Mutating a nanobody against a HicB-like antitoxin

The target is a HicB-like antitoxin domain-containing protein: MRQFLVSITKEDDFFIARCPELNVTSQGESLEEAEKNIKEAIELYIESFGVDDLPQKVSKPYITFVEVAHA

The starting nanobody, numbered sequentially like the target: EVQLVESGGGLVQAGGSLRLSCVASGIKYGFFFRAWYRQPPGNERDWVATILNERKKAADSVKGRFTVSRDNAKNTLYLQMNSLEPEDTATYYCWDVANSIWGQGTLVTVSS

This is the structural model for those sequences.
Amino acid sequence: MRQFLVSITKEDDFFIARCPELNVTSQGESLEEAEKNIKEAIELYIESFGVDDLPQKVSKPYITFVEVAHA
Amino acid sequence: EVQLVESGGGLVQAGGSLRLSCVASGIKYGFFFRAWYRQPPGNERDWVATILNERKKAADSVKGRFTVSRDNAKNTLYLQMNSLEPEDTATYYCWDVANSIWGQGTLVTVSS
């Protein structure tokens, strides 16, 4: 099994799922639907193009928030 | 509402050609990630070809005979099928991957 980072953000009435490693995007009307759809998109990507053009060594990304002062 | 409509199917003699079209409407939050699948009579739906923006790939079984393409202005996906064989007989489906929407299918029958 291989993991891919997915970020999901709510935009109006939709959830937008993005997989930056593969540069694919999906959407759904709920968080669960968006998760299902991006998983299907990743699966088709792999079936179509394989993973040979991806980094062979992959560490989990670090995700953080930084605060900046803003007027 | 997101909708996909396939067309171009029909009866063709072995060795012939067909071009399938898949017109999309109502798509807002995707980029061009679409695929063709086919379901032969009595069998499961099989992957045929994929287009992701500018990248294209076809299954080994149809490589060199089938070509996937798109027309951005018409939001249309195409499948050019050449050198058709009876084994290519199936209902062909278009899938918009980003929205997980399937078309209704178009039947292709290849007679020997």

The structures here are models, so read every effect on binding as a prediction rather than a measurement.

Problem: Binder Y29 rests on target F14, I16 and Q27, and F33 on target V24, A41, L44 and Y45. R55 bonds to target Y45 and D53 and leans on F49. I only have budget for variants that improve binding. Does Y29F+F33W+R55W qualify?

Solution: It doesn't; predicted binding drops sharply, and the nanobody finds no reliable placement. Tryptophan may be too large at 33, and it cannot keep the salt bridge at 55, but no mutation can be singled out.

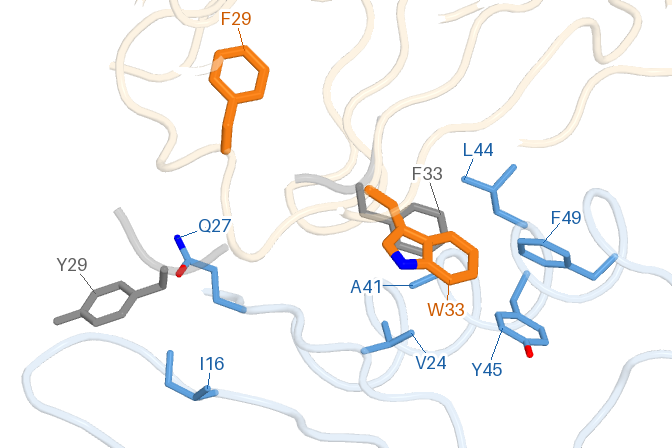
F33W and Y29F near target I16, V24, L44 and Y45, with old side chains gray, new ones orange and target residues blue. These views use one predicted model apiece and draw its polar contacts as dashes; some don't hold up in repeat predictions, and the text doesn't count them.

Problem: Binder Y29 covers target F14, I16 and Q27, while K57 lies against target S48 and F49. Would Y29D+K57A be considered affinity-maturing?

Solution: Yes, it matures predicted affinity, and this variant becomes the parent sequence. D29 makes no lasting target contact, while A57 still reaches S48 and F49. The tyrosine ring and the long lysine both seem dispensable, though the contacts don't explain the gain.

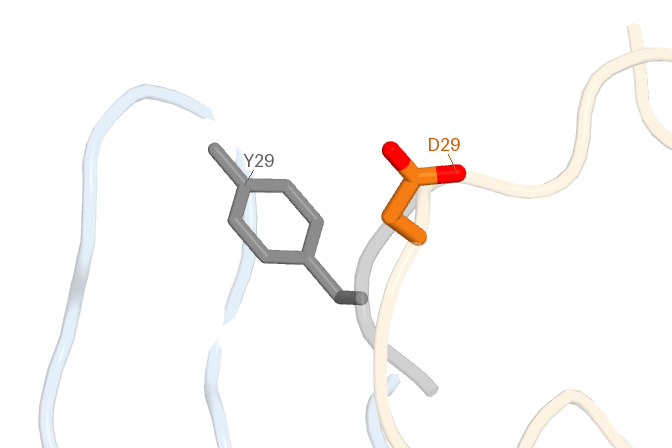
Y29D, with the old binder laid onto the new pose and no target residue near enough to draw.

Problem: Binder A35 grazes target L44, and T50 and S100 hydrogen bond to target S48 and E40, respectively. Classify the effect of A35S+T50N+S100G on binding as increased, decreased or unchanged.

Solution: Decreased, in the model. S35 still grazes L44, and N50 keeps the S48 bond and meets L44. G100 only brushes target N37. Losing the hydroxyl that bonded to E40 is one plausible cost.

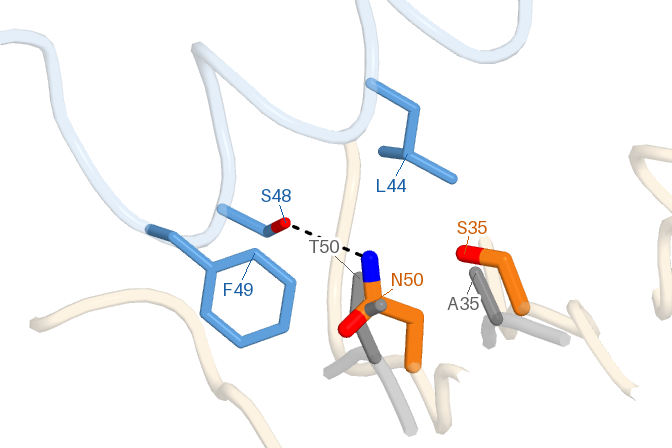
T50N and A35S beside target L44, S48 and F49.

Problem: Binder R55, in CDR2, hydrogen bonds to target Y45, leans on F49 and forms a salt bridge with D53. How would binding shift if the binder took on R55G?

Solution: It would likely weaken. Glycine keeps only a faint contact with F49, and binder T50 now settles against target L44 and F49. That apparently cannot replace arginine, whose long stem suits an aromatic neighbor and whose charged tip suits aspartate.

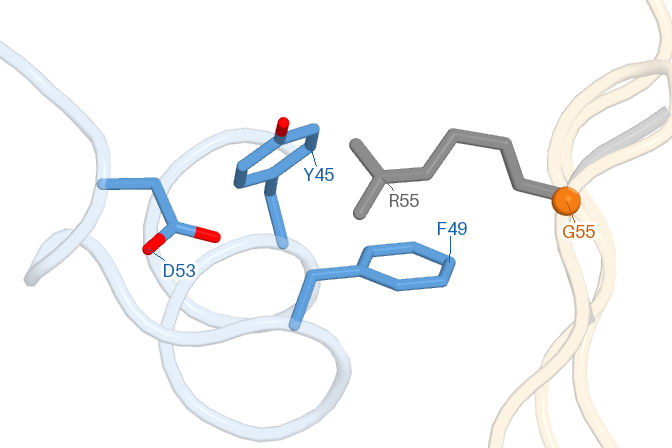
R55G with target Y45, F49 and D53.

Problem: Binder A35 sits just within reach of target L44. Is binding worse or better with A35E?

Solution: Much worse, by prediction, with no convincing bound arrangement. Glutamate probably pushes both bulk and an unpaired charge toward a hydrophobic part of the target helix.

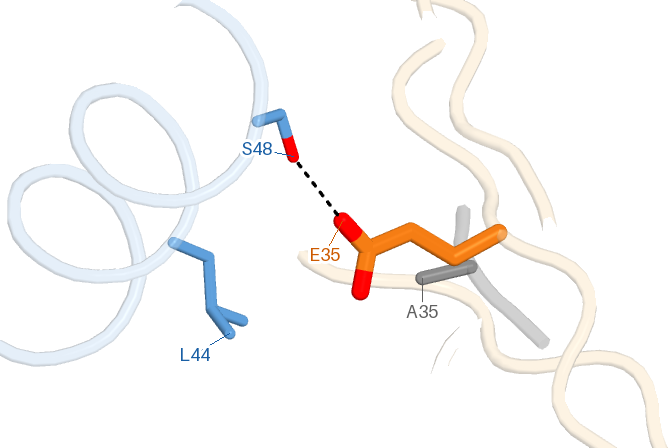
A35E near target L44 and S48.

Problem: Binder F31, in CDR1, lies across V24 and T25 on a target strand. Report the expected binding outcome of F31Q relative to the parent sequence.

Solution: Likely improved, so F31Q joins the parent sequence. Glutamine still touches V24 and adds hydrogen bonds to the backbone of target N23 and T25. This strand appears to offer free polar groups, which an amide can satisfy and a phenyl ring cannot.

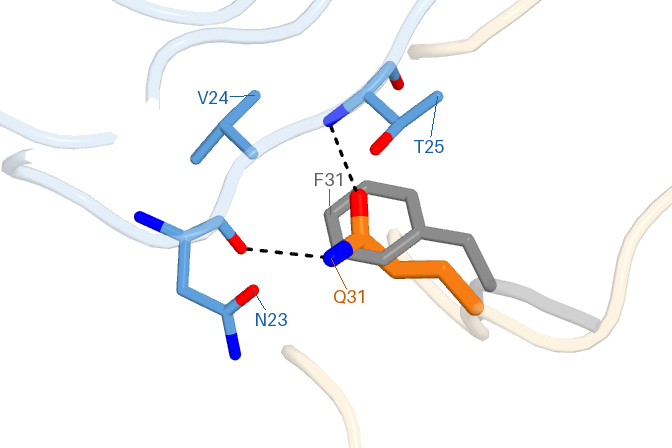
F31Q against target N23, V24 and T25.

Problem: Binder R34 has no regular partner on the target. With my budget reserved for better binders, does R34L qualify?

Solution: It doesn't; predicted binding is about flat, and R34 stays. Leucine has no partner either. Small packing gains nearby come with the loss of hydrogen bonds to target N23 and E40, and these may cancel out.

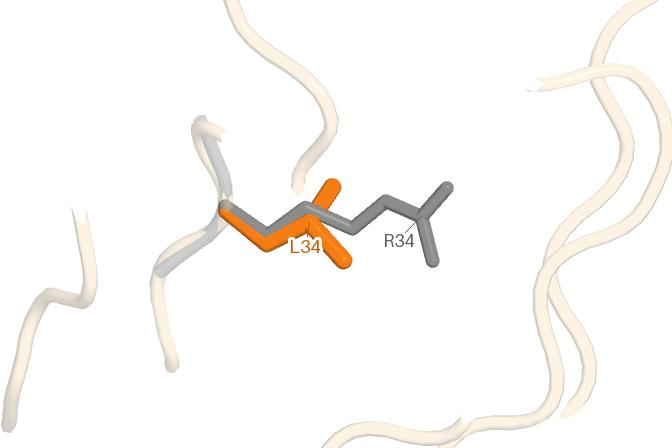
R34L, with no target residue close enough to draw.

Problem: Binder Q31 bonds to the backbone of target N23 and T25, F33 spans target V24, A41, L44 and Y45, and A98 pairs backbones with target Q27. Would Q31L+F33V+A98S count as affinity-maturing?

Solution: No, it severely erodes predicted affinity. L31 slips out of contact, and V33 reaches only V24 and L44. S98 adds a bond to the T25 backbone, but that probably cannot offset a missing amide and an underfilled hydrophobic patch.

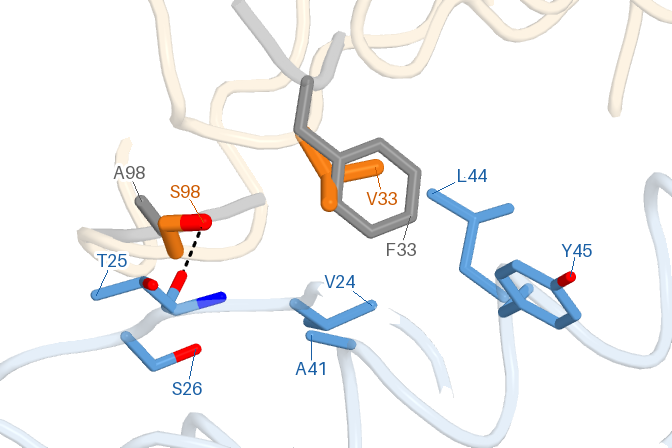
F33V and A98S among target V24, T25, A41, L44 and Y45.

Problem: Binder D29 is free of the target, Q31 holds the backbone of target N23 and T25, and L52 rests on target Y45 and F49. Does D29K+Q31S+L52S leave binding increased, decreased or unchanged?

Solution: Greatly decreased, the model suggests, and no dependable complex emerges. Serine may be too short to reach the strand or to cover the two aromatic rings. The charge reversal at 29 could also contribute.

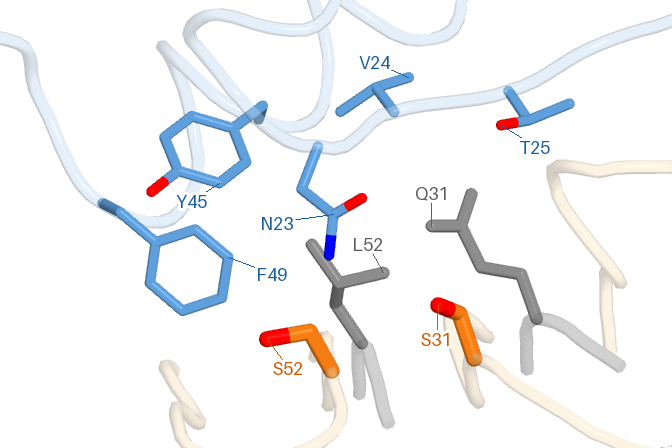
Q31S and L52S with target N23, T25, Y45 and F49.

Problem: Binder L52 and R55 both contact target Y45 and F49, and S100 hydrogen bonds to target E40. How would binding shift with L52A+R55M+S100H?

Solution: It would likely weaken. A52 reaches only F49, M55 touches both rings but loses the Y45 hydrogen bond, and H100 bonds to target N37 instead of E40. Binder A98 also loses its backbone pairing with Q27. The cost may be spread over several sites.

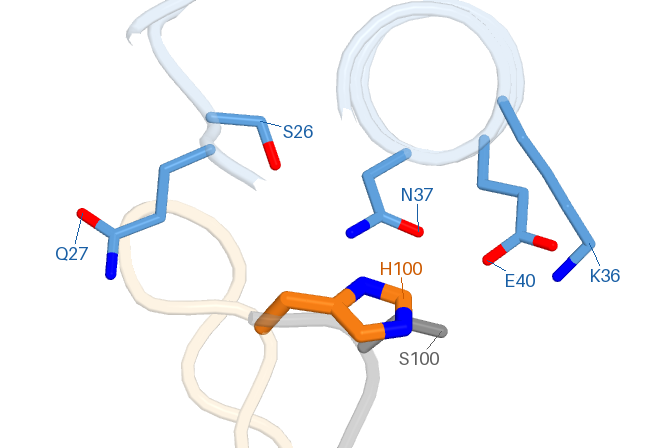
S100H near target K36, N37 and E40.

Problem: Binder K28 and K56 only skim target Q27 and F49, respectively, and A98 shares a backbone hydrogen bond with Q27. Is binding worse or better with K28T+K56I+A98N?

Solution: Neither; the prediction is roughly unchanged, and the parent sequence stands. T28 drifts off the target and I56 still skims F49. N98 adds hydrogen bonds to target T25 and S26, yet these bring no net gain in this combination.

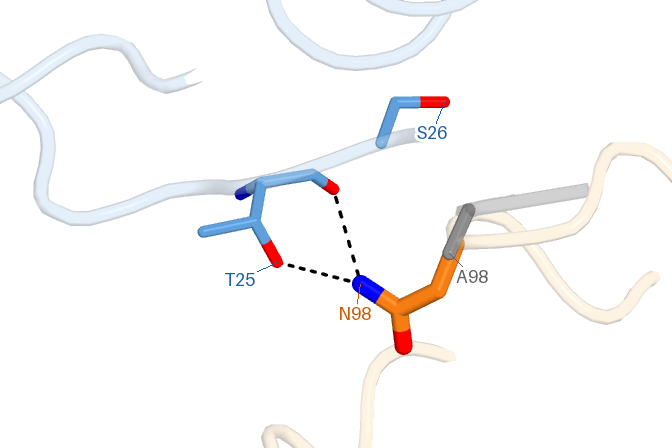
A98N beside target T25 and S26.

Problem: Binder T50 bonds to target S48 and fits against L44 and F49, while V97 touches target A41 and L44. Report the expected outcome of T50H+V97L relative to the parent sequence.

Solution: Likely badly impaired, with no trustworthy placement on the target. Both mutations enlarge residues already touching the helix, so crowding at either site is a reasonable guess.

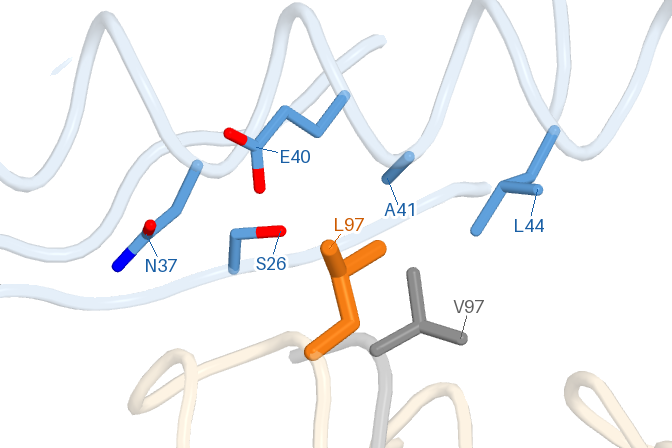
V97L with target E40, A41 and L44.

Problem: Binder N99, in CDR3, lies against target Q27 and hydrogen bonds to it. I can only pay for improved binding. Does N99Y qualify?

Solution: It doesn't; modeled binding is essentially flat, so N99 is kept. Tyrosine still lies against Q27 without the hydrogen bond, and binder S100 switches from target E40 to N37. The amide at 99 seems to be replaceable.

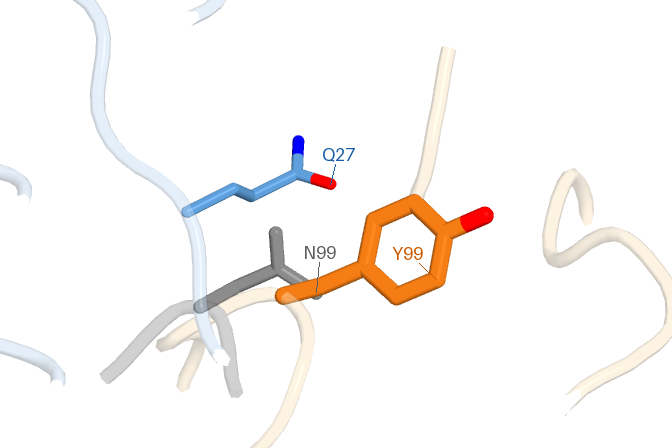
N99Y next to target Q27.

Problem: Binder A98 and N99 both hydrogen bond to target Q27, and S100 to target E40. Would A98N+N99L+S100Y be an affinity-maturing change?

Solution: Yes, predicted affinity rises, and all three enter the parent sequence. N98 bonds to the side chain and backbone of target T25, while the backbones of L99 and V97 bond to target Q27 and S26. Y100 lies on target N37 and E40 and hydrogen bonds to K36 and E40. Its ring and hydroxyl plausibly suit this polar stretch of helix, though no variant tests S100Y alone.

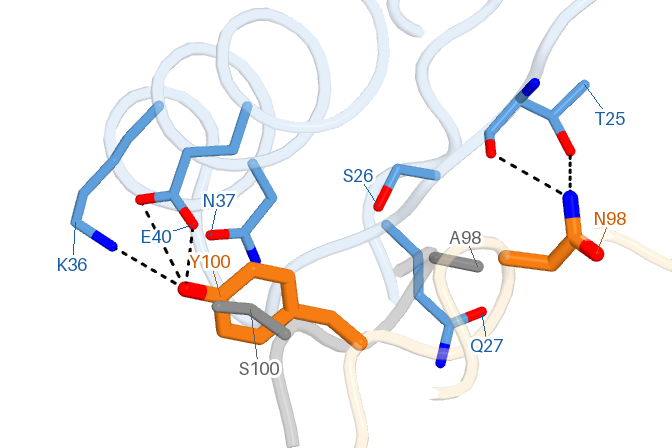
S100Y and A98N with target T25, K36, N37 and E40.

Problem: Binder K56 skims target F49, and Y100 engages target K36, N37 and E40. Classify binding with K56L+Y100Q as increased, decreased or unchanged.

Solution: Strongly decreased, as computed. L56 remains peripheral, while Q100 touches only N37, and binder W95 comes away from target E40 and L44. Since isoleucine at 56 was tolerated in an earlier combination, losing the tyrosine is the likelier cause.

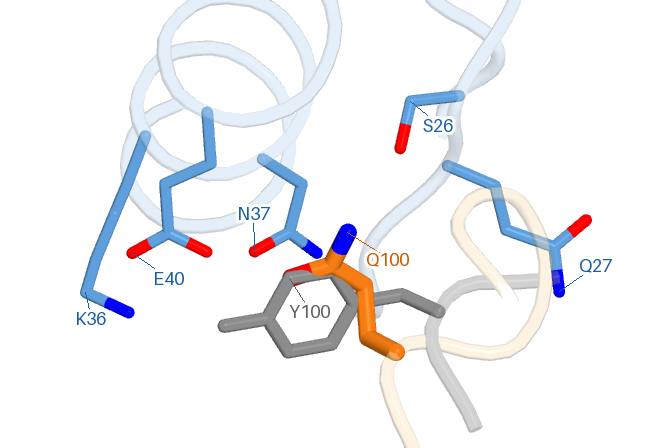
Y100Q near target K36, N37 and E40.

Problem: Binder N98 bonds to target T25, the L99 backbone to Q27, and Y100 to K36 and E40. How would binding shift under N98D+L99V+Y100L?

Solution: It would probably weaken a great deal. D98 moves over to Q27, V99 loses touch with the target, and L100 lands on target E33. Leucine cannot supply tyrosine's hydrogen bonds, and the loop seems to lose its hold on both T25 and E40.

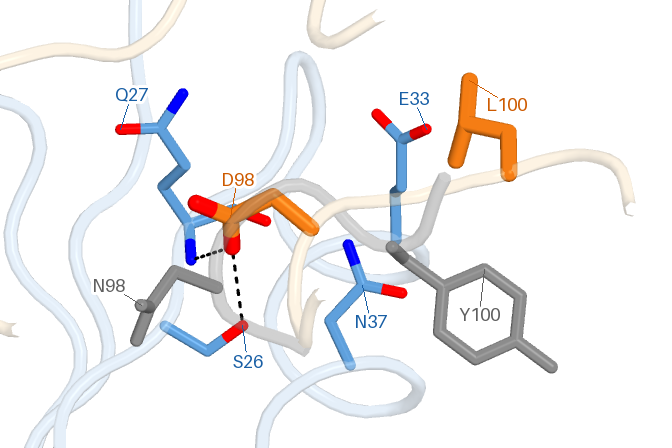
Y100L and N98D with target Q27, E33 and N37, the old binder laid onto the new pose.

Problem: Binder L99 meets target Q27 through its backbone, and Y100 links target K36 and E40. Is binding worse or better with L99N+Y100D?

Solution: Far worse, according to the model. N99 restores its earlier Q27 contacts, and D100 forms a salt bridge with K36. But the aspartate also sits close to E40, where repulsion between like charges may compound the loss of the ring.

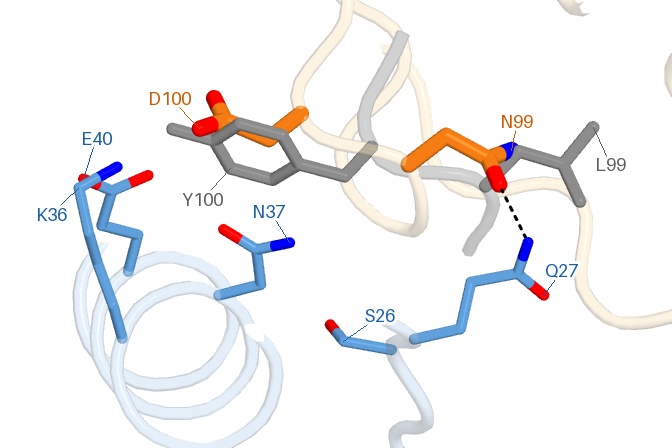
Y100D and L99N with target Q27, K36 and E40.

Problem: Again, binder L99 bonds to target Q27, and Y100 to target K36 and E40. Report the expected outcome of L99S+Y100R relative to the parent sequence.

Solution: Likely heavily impaired. R100 forms a salt bridge with E40 and bonds to N37, but the K36 bond is gone, S99 disengages, and binder W95 leaves E40 and L44. A charge of either sign seems to serve only half of the K36 and E40 pair, whereas a neutral hydroxyl can serve both.

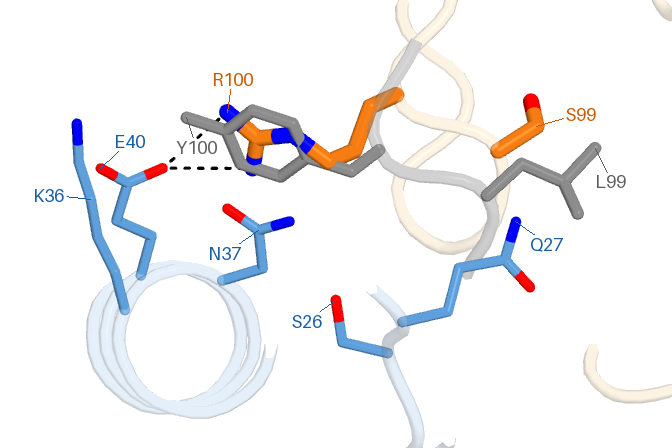
Y100R and L99S with target Q27, K36, N37 and E40.

Problem: Binder A35 makes only glancing contact with target L44. My budget still covers improvements only. Does A35M qualify?

Solution: It doesn't; predicted binding falls steeply. Methionine does press against L44, but binder W47 loses target L44 and E47, and W95 loses E40. Together with A35E, this suggests that a long side chain here, charged or not, wedges the surfaces apart.

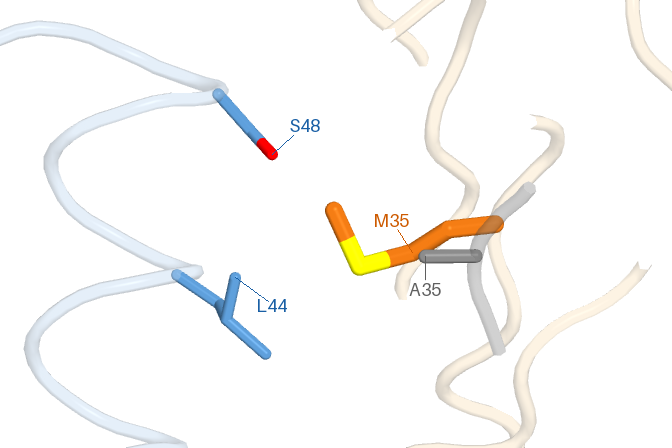
A35M near target L44 and S48.

The best design carries Y29D+F31Q+K57A+A98N+N99L+S100Y and is predicted to bind far better than the start, with a confidently modeled interface: EVQLVESGGGLVQAGGSLRLSCVASGIKDGQFFRAWYRQPPGNERDWVATILNERKAAADSVKGRFTVSRDNAKNTLYLQMNSLEPEDTATYYCWDVNLYIWGQGTLVTVSS

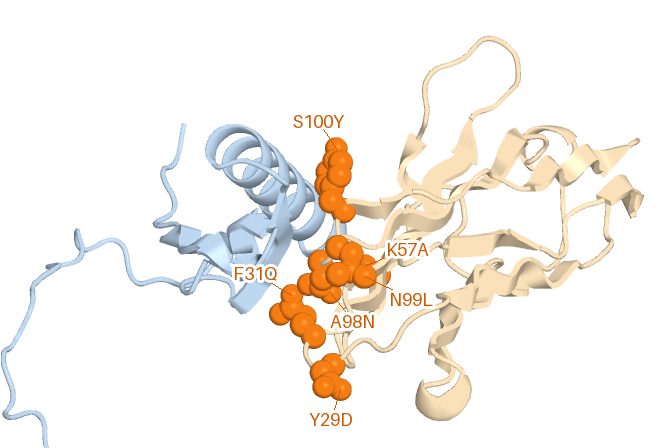
The final complex, with the target pale blue, the binder pale orange and side chains that differ from the start as orange spheres.

The predictions favor a snug, mostly aromatic surface against the target helix around A41, L44 and Y45. Binder F33, Y37, W47 and W95 supply it, with compact T50 and V97 alongside and a small alanine at 35. Further along, target Y45, F49 and D53 suit leucine at 52 and arginine at 55, while alanine suffices at 57.

The target strand from N23 to Q27 appears to want hydrogen bonds, from amides at binder 31 and 98 and from the CDR3 backbone. At target K36, N37 and E40, the models prefer tyrosine at 100, a neutral ring that can bond to both charges.

They disfavor long side chains at 35 and glycine at 55. On the less direct evidence of combined mutations, they also argue against resizing F33, enlarging 50 or 97, shrinking L52, and replacing Y100, even with a residue that makes a new salt bridge.